Side-chain variants of a minibinder against a bacterial ABM domain-containing protein

Target, the ABM domain-containing protein: MAVFAIFTYEVKPGRLNDFMAKLGEAASPKFNSEIMPQSVRLFRNTVPGPDTDSLILVIEYADMAAYGARTAFENQNSEWKQLFSSQPDSPEILRSVQLLTEFTP

Starting binder: MSELRKKFEAIKEKYPDNPNAVKVESMEAIIENGRTPDAFEDFLEVMDMAIERLGGEKAKDNREFFEQRFNVERVREWIRRARQ

Backbone model:
């Protein structure tokens, strides 16, 4: 069963290029692990609403085990954790994190 | 103690140094057994114990990583609302 990790970011005024550079570094081969996400997609609202300025990062994993294997790699990689460490000069603010599976009643 | 709480406790003992593994396996158990306020309250309590038993800088590091991947305050608010 596929697992989706959803990160909702607020990007500080004028800092979009800096945030995109951070995401680009996160995608570099030095952060590859044996188990990788099936997809990584970035969205923004097309229809204005309460979260219109938010960027929404959606990461798909094949199952919970794949999610666990990848997040274990991230947790053990100090350079990865430093990249996403919340600092006063960070271009982004993490507003929300969700973990989703398909609802099939 | 509920059967699901017993399962969380067993998972915690299976991974004495790995709160992320406790999180992942416990979340699988919630998916299989039901997404209830009691389940998440028990899960949060077990995760607190799994992190804090590490002590010192290990506990701090694992707490930060856990909270970057899991919005504890949003879950606690949901538990509170669901029990009204």
């Amino acid at each position: 069963m596929a697992v989706f990790a959803i990160f909702t970011y607020e990007v500080k005024p004028g800092r979009l290029n800096d945030f995109m550079a951070k995401l680009g570094e996160a995608a570099s081969p030095k952060f590859n692990s044996e188990i990788m996400p099936q997809s990584v997609r970035l969205f923004r609202n097309t229809v204005p609403g309460p979260d219109t300025d938010s960027l929404i990062l959606v990461i798909e994993y094949a199952d919970m085990a794949a999610y666990g294997a990848r997040t274990a790699f991230e947790n053990q990689n100090s350079e990865w954790k430093q990249l996403f460490s919340s600092q006063p000069d960070s271009p982004e603010i993490l507003r929300s994190v969700q973990l989703l599976t398909e609802f099939t009643p | 103690m509920s059967e699901l709480r017993k399962k969380f406790e067993a998972i915690k003992e299976k991974y004495p140094d790995n709160p992320n593994a406790v999180k992942v396996e416990s979340m699988e158990a919630i998916i299989e057994n039901g997404r209830t306020p009691d389940a998440f309250e028990d899960f949060l309590e077990v995760m607190d114990m799994a992190i804090e038993r590490l002590g010192g800088e290990k506990a701090k590091d694992n707490r930060e990583f856990f909270e970057q991947r899991f919005n504890v305050e949003r879950v606690r608010e949901w538990i509170r609302r669901a029990r009204q």

All structures and outcomes described here come from computational prediction and assessment of the binding interface, and none from measurement.

1. The mutation A21→M lengthens a residue on helix 2 of the binder that has no lasting contact with the target. Scoring it suggests poorer binding than that of the starting design, which remains the template, the best design so far and the basis of the next variant. The mutant cannot be placed reliably on the target, so no contacts explain the result.

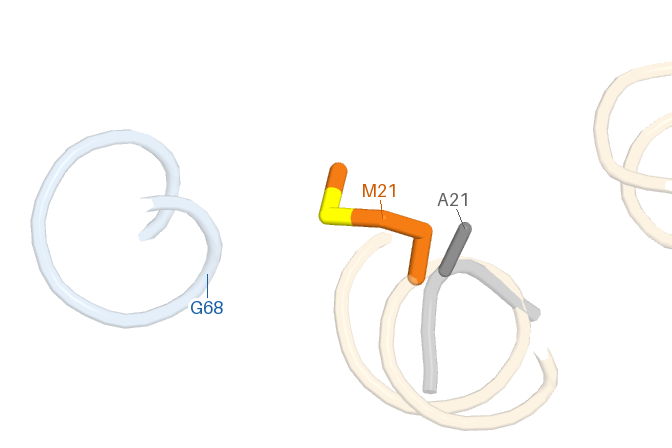
Binder mutation A21→M near target G68, with the old side chain in gray, the new one in orange and the target in blue. Only one of the repeated predictions is pictured each time, with dashes for its possible hydrogen bonds; the discussion ignores those that don't recur across predictions.

2. Binder Q68, on helix 4, only grazes target F7, F84, S85, L94 and V97. Applied to the template, Q68→L is predicted to be detrimental to binding, and glutamine stays. The variant has no dependable bound arrangement. Mostly nonpolar neighbors are apparently not enough to make leucine suitable here.

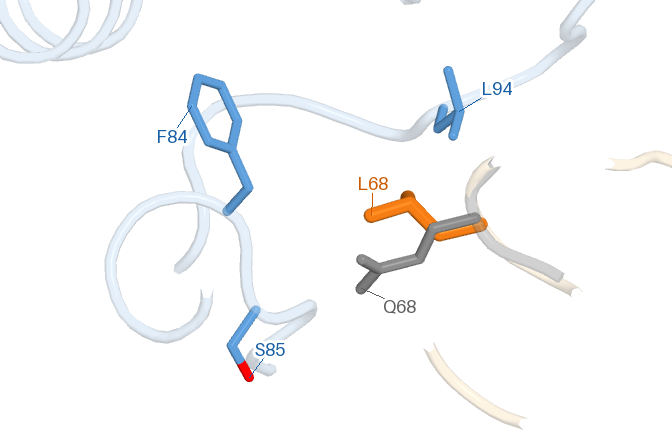
Binder mutation Q68→L, laid onto the template's pose, with target F84, S85 and L94.

3. R69→G removes a side chain on binder helix 4 that forms a salt bridge with target E74. The modelled interface after this mutation is plausibly less stable, and arginine is kept. Where the variant sits is uncertain, but glycine cannot pair with a carboxylate, and its flexibility may also loosen the helix.

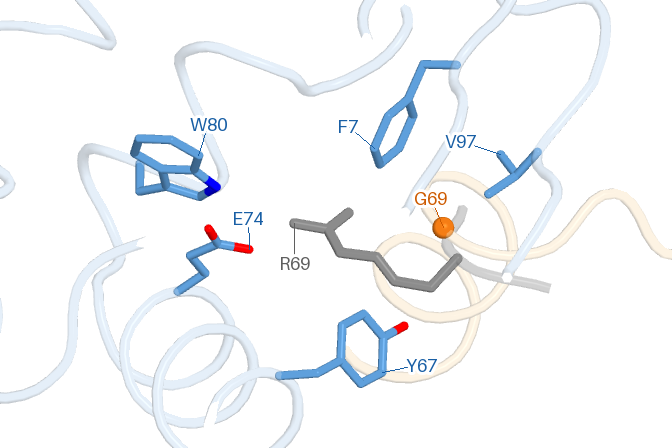
Binder mutation R69→G with target F7, Y67, E74, W80 and V97.

4. V24→I adds one carbon to a residue on binder helix 2 that rests against target M64, Y67 and G68. The computed effect is unfavorable for binding, so the template is unchanged. No reliable complex emerges. Valine may already fill the room available against this target helix.

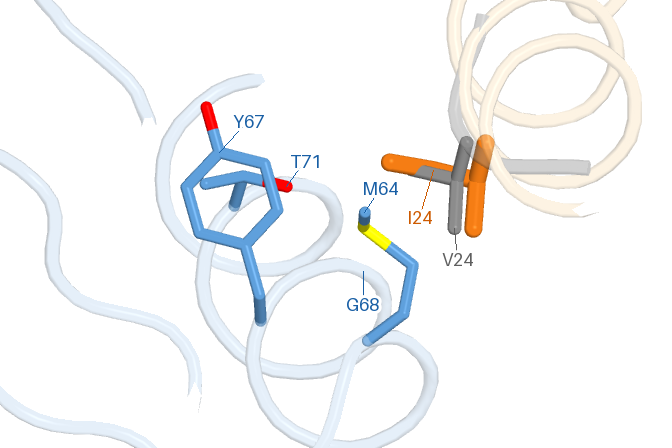
Binder mutation V24→I with target M64, Y67, G68 and T71.

5. This variant combines V24→A, M27→L and F65→Y. In the template, V24 lies against target M64, Y67 and G68, M27 brushes target M64, and F65, on helix 4, is seated on target T71, E74, N75 and K81. The variant is predicted to be the stronger binder and becomes the template. Binder A24 retains the packing with target M64 alone, and L27 lightly touches target M64 and L99. Binder Y65 keeps the ring's contacts while adding hydrogen bonds to target E74 and the backbone of T71. Elsewhere, binder N20 trades its hydrogen bond to target T71 for packing against A72 and N75, binder R69 gains contact with target F7, and binder D61 loses its salt bridge to target K81. A smaller residue at 24 may let the helices settle differently, but the gain cannot be assigned to any one mutation.

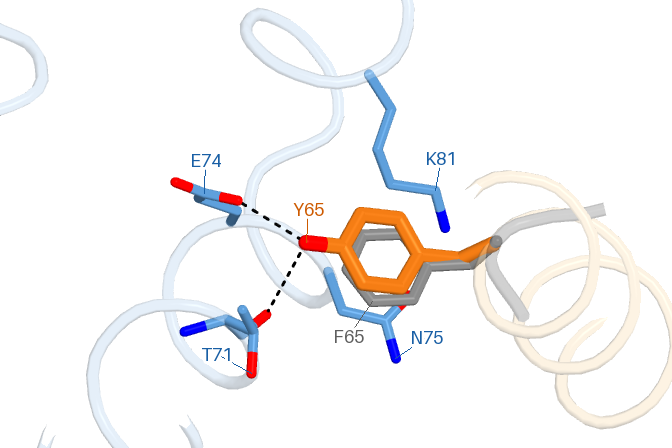
Binder mutation F65→Y with target T71, E74, N75 and K81.

6. Binder N62, on helix 4, forms a hydrogen bond with target N75. The mutation N62→L appears strongly detrimental to predicted binding and is set aside. The model finds no convincing placement for it. Leucine resembles asparagine in shape but has no polar group, so it probably leaves the target's amide without a partner.

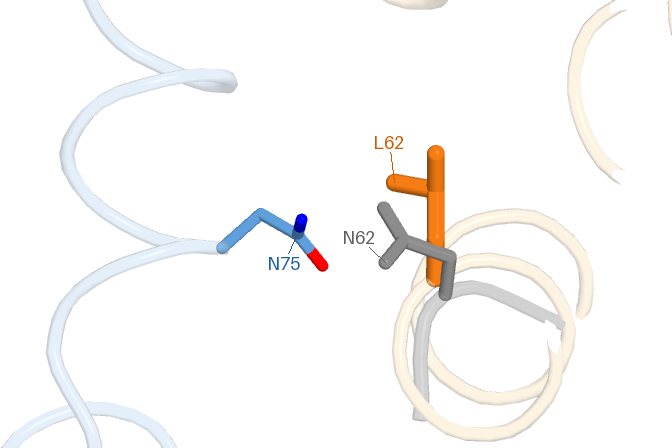
Binder mutation N62→L with target N75.

7. Y65→Q replaces the binder ring that covers target T71, E74, N75 and K81 and hydrogen-bonds to the first two. Scoring suggests much poorer binding, and the template stands. The bound geometry is unresolved. Glutamine can form hydrogen bonds too, so the likely loss is the broad, rigid surface of the ring.

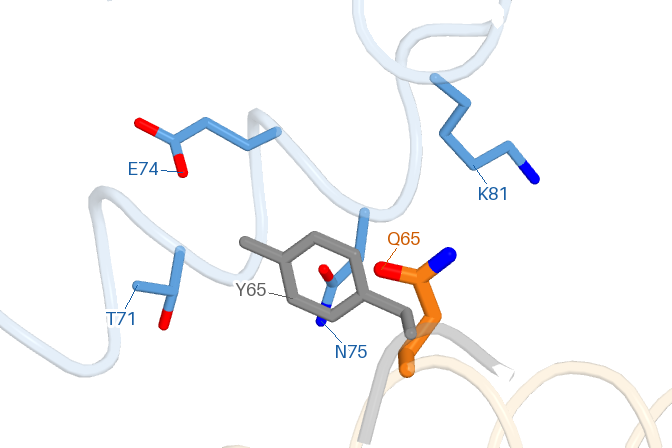
Binder mutation Y65→Q with target T71, E74, N75 and K81.

8. Binder K23, on helix 2, lies along target Y67 and hydrogen-bonds to it. Applied to the template, K23→R is predicted to harm binding, so lysine is retained. Arginine still leans on target Y67, but its hydrogen bond goes to target T71, and binder Y65 loses its packing with target K81. The charge is the same, which suggests that the bulkier guanidinium group disturbs the fit.

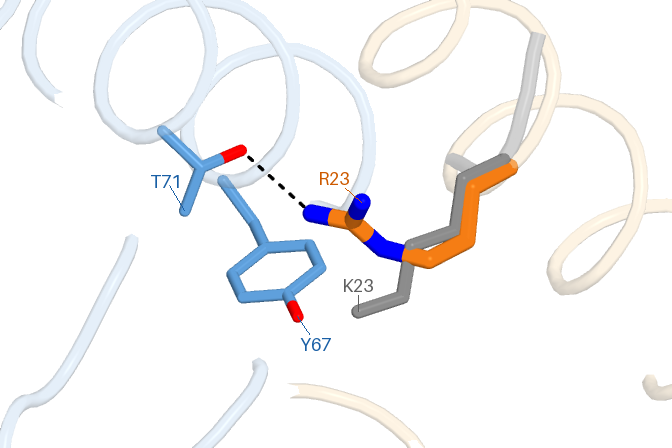
Binder mutation K23→R with target Y67 and T71.

9. N62→Q keeps the binder amide that hydrogen-bonds to target N75 and moves it one methylene farther from the backbone. The modelled interface is plausibly far less stable, and the mutation is dropped. No trustworthy pose is available to inspect. Taken with the leucine variant, the result suggests that this position needs a short side chain as well as a polar one.

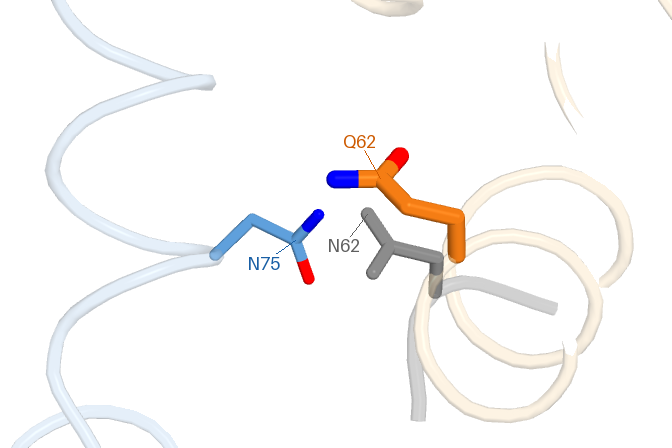
Binder mutation N62→Q with target N75.

10. N62→T exchanges the same binder amide, the partner of target N75, for a hydroxyl on a branched side chain. The computed effect is favorable for binding, and this variant becomes the template. Binder T62 also hydrogen-bonds to target N75, so the contacts alone do not explain the gain. Threonine may make that bond with less bulk and less loss of side-chain freedom.

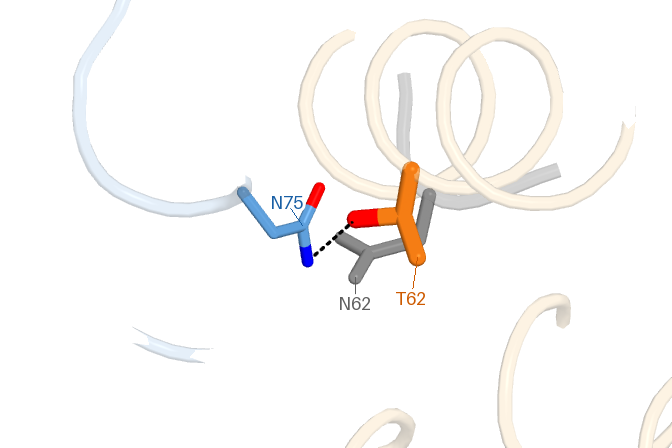
Binder mutation N62→T with target N75.

11. Y65→F takes the hydroxyl off the binder tyrosine that hydrogen-bonds to target E74 and the backbone of T71. Built from the template, this variant is expected to be the stronger binder, and it is carried forward. Phenylalanine gives up both hydrogen bonds but remains against target T71, E74, N75 and K81. The ring seems to be what matters, and the hydroxyl's bonds may not repay the cost of removing it from water. This also hints that the gain in variant 5 comes from the helix 2 mutations, although the background differs.

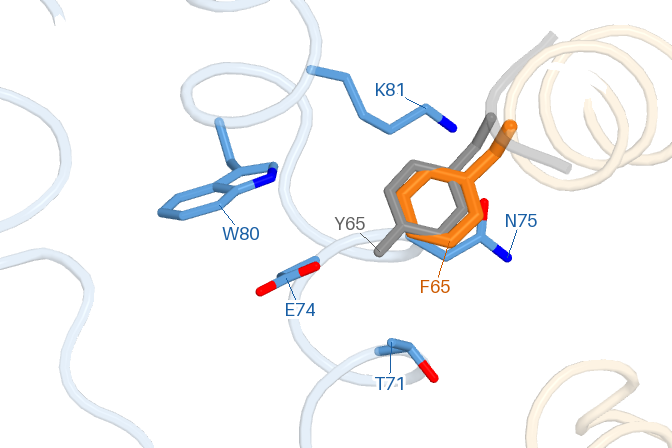
Binder mutation Y65→F with target T71, E74, N75, W80 and K81.

12. K23→G deletes the binder side chain that both packs against target Y67 and hydrogen-bonds to it. In the prediction it appears detrimental to binding, and it is not kept. Glycine makes no persistent contact, although binder N20 gains a hydrogen bond to target N75 and binder Q68 settles against target L94. These additions seem not to make up for the missing lysine, and glycine may also weaken the helix.

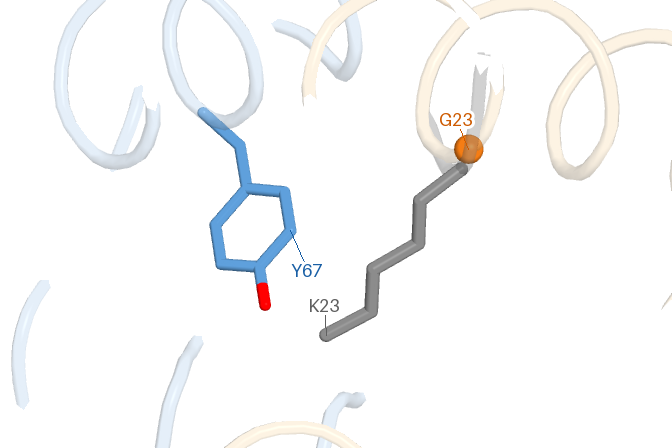
Binder mutation K23→G with target Y67.

13. D61→E extends an acidic residue on binder helix 4 that now only skims target N75 and K81. Scoring suggests poorer binding, and aspartate remains. Glutamate does form a salt bridge with target K81, so the contacts do not account for the loss. An ion pair between two long, flexible side chains may cost more in ordering and desolvation than it returns.

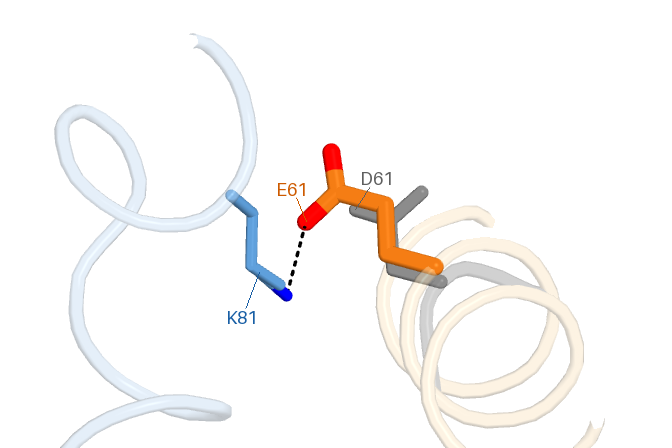
Binder mutation D61→E with target K81.

14. D61→P alters the same binder aspartate, with its marginal contacts to target N75 and K81. Applied to the template, it is predicted to be highly detrimental to binding and is discarded. Proline touches those residues just as lightly, but the neighboring binder T62 loses its hydrogen bond to target N75. The constrained backbone of proline probably shifts this part of helix 4 and takes the threonine out of position.

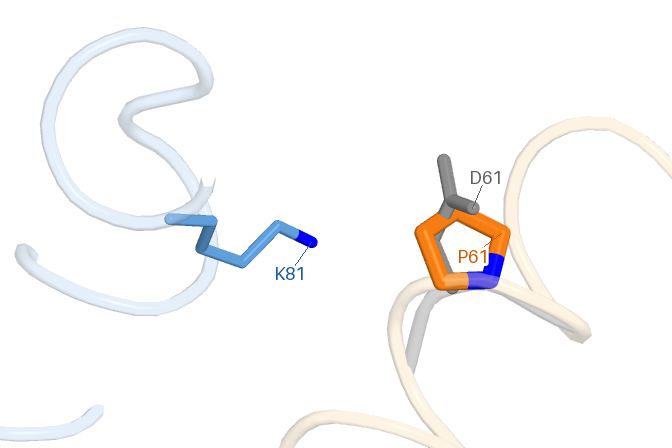
Binder mutation D61→P with target K81.

15. Q68→W places an indole where the binder's glutamine makes glancing contact with target F84, L94 and V97. The modelled interface afterward is plausibly much less stable, and the template keeps glutamine. Tryptophan does pack against target F84 and L94, which leaves the loss unexplained by contacts. Since leucine also fares poorly, the position may suit a flexible polar residue better than a hydrophobic one.

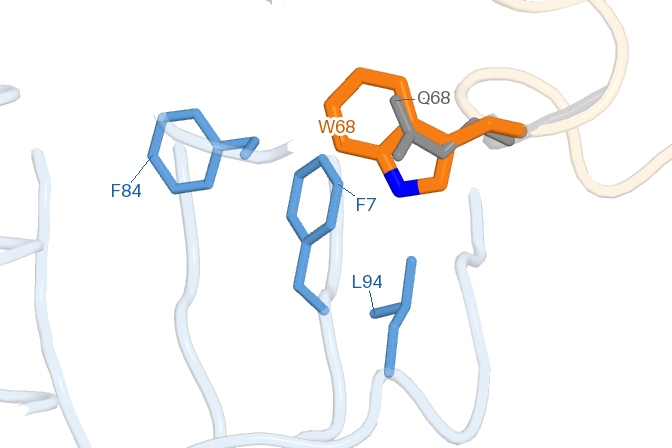
Binder mutation Q68→W with target F7, F84 and L94.

16. A21→M is made on the current template, where binder A21 again has no stable contact with the target. The computed effect is favorable for binding, and the mutation is kept. Methionine reaches target G68, where the absence of a side chain likely leaves a flat patch of helix for it to cover. The same mutation is unfavorable in variant 1, so its value depends on the rest of the binder. The smaller A24, one helical turn away, may make room for it, though no variant isolates that relationship.

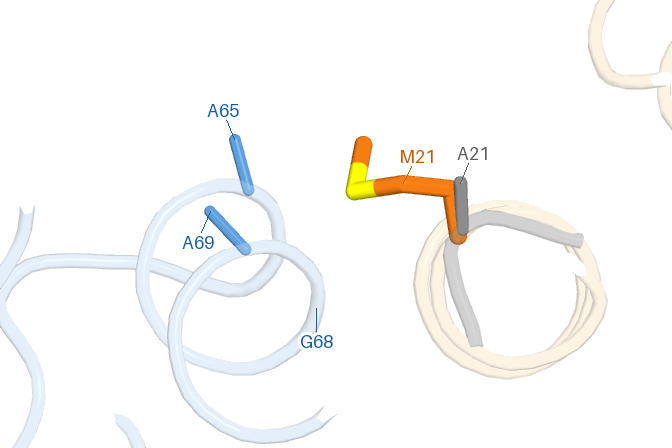
Binder mutation A21→M with target A65, G68 and A69.

The best design overall is variant 16, which carries A21→M, V24→A, M27→L and N62→T. It is predicted to bind far better than the starting design, and its interface is modelled with confidence.

Final binder: MSELRKKFEAIKEKYPDNPNMVKAESLEAIIENGRTPDAFEDFLEVMDMAIERLGGEKAKDTREFFEQRFNVERVREWIRRARQ

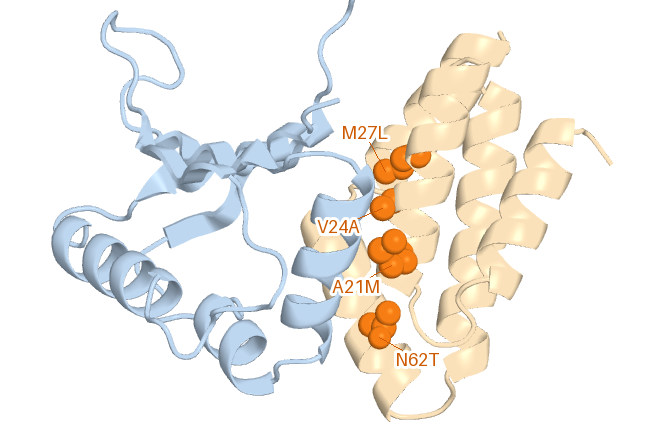
The whole final complex, with the target in pale blue, the binder in pale orange and the side chains that differ from the start as orange spheres.

The predictions favor a binder that lays helices 2 and 4 against the target's helical surface from M64 to K81. On binder helix 4, they favor an aromatic ring at 65, preferably phenylalanine, over target T71, E74, N75 and K81. Binder position 62 does best with a short polar side chain, threonine ahead of asparagine, that hydrogen-bonds to target N75. Arginine at binder position 69 pairs with target E74 and rests on F7.

On binder helix 2, the predictions favor lysine at 23 against target Y67, and methionine at 21 over target G68 once the binder carries A24, L27 and T62. Binder A24 and E28 meet target M64, binder N20 engages target T71, A72 and N75, and binder I31 reaches target T101.

The predictions disfavor glycine at binder positions 23 and 69, arginine at 23, isoleucine at 24, glutamate or proline at 61, leucine or glutamine at 62, loss of the ring at 65, and leucine or tryptophan at 68. On this surface, an added hydrogen bond, salt bridge or hydrophobic contact does not by itself improve predicted binding, and each side chain has to be judged with its neighbors in place.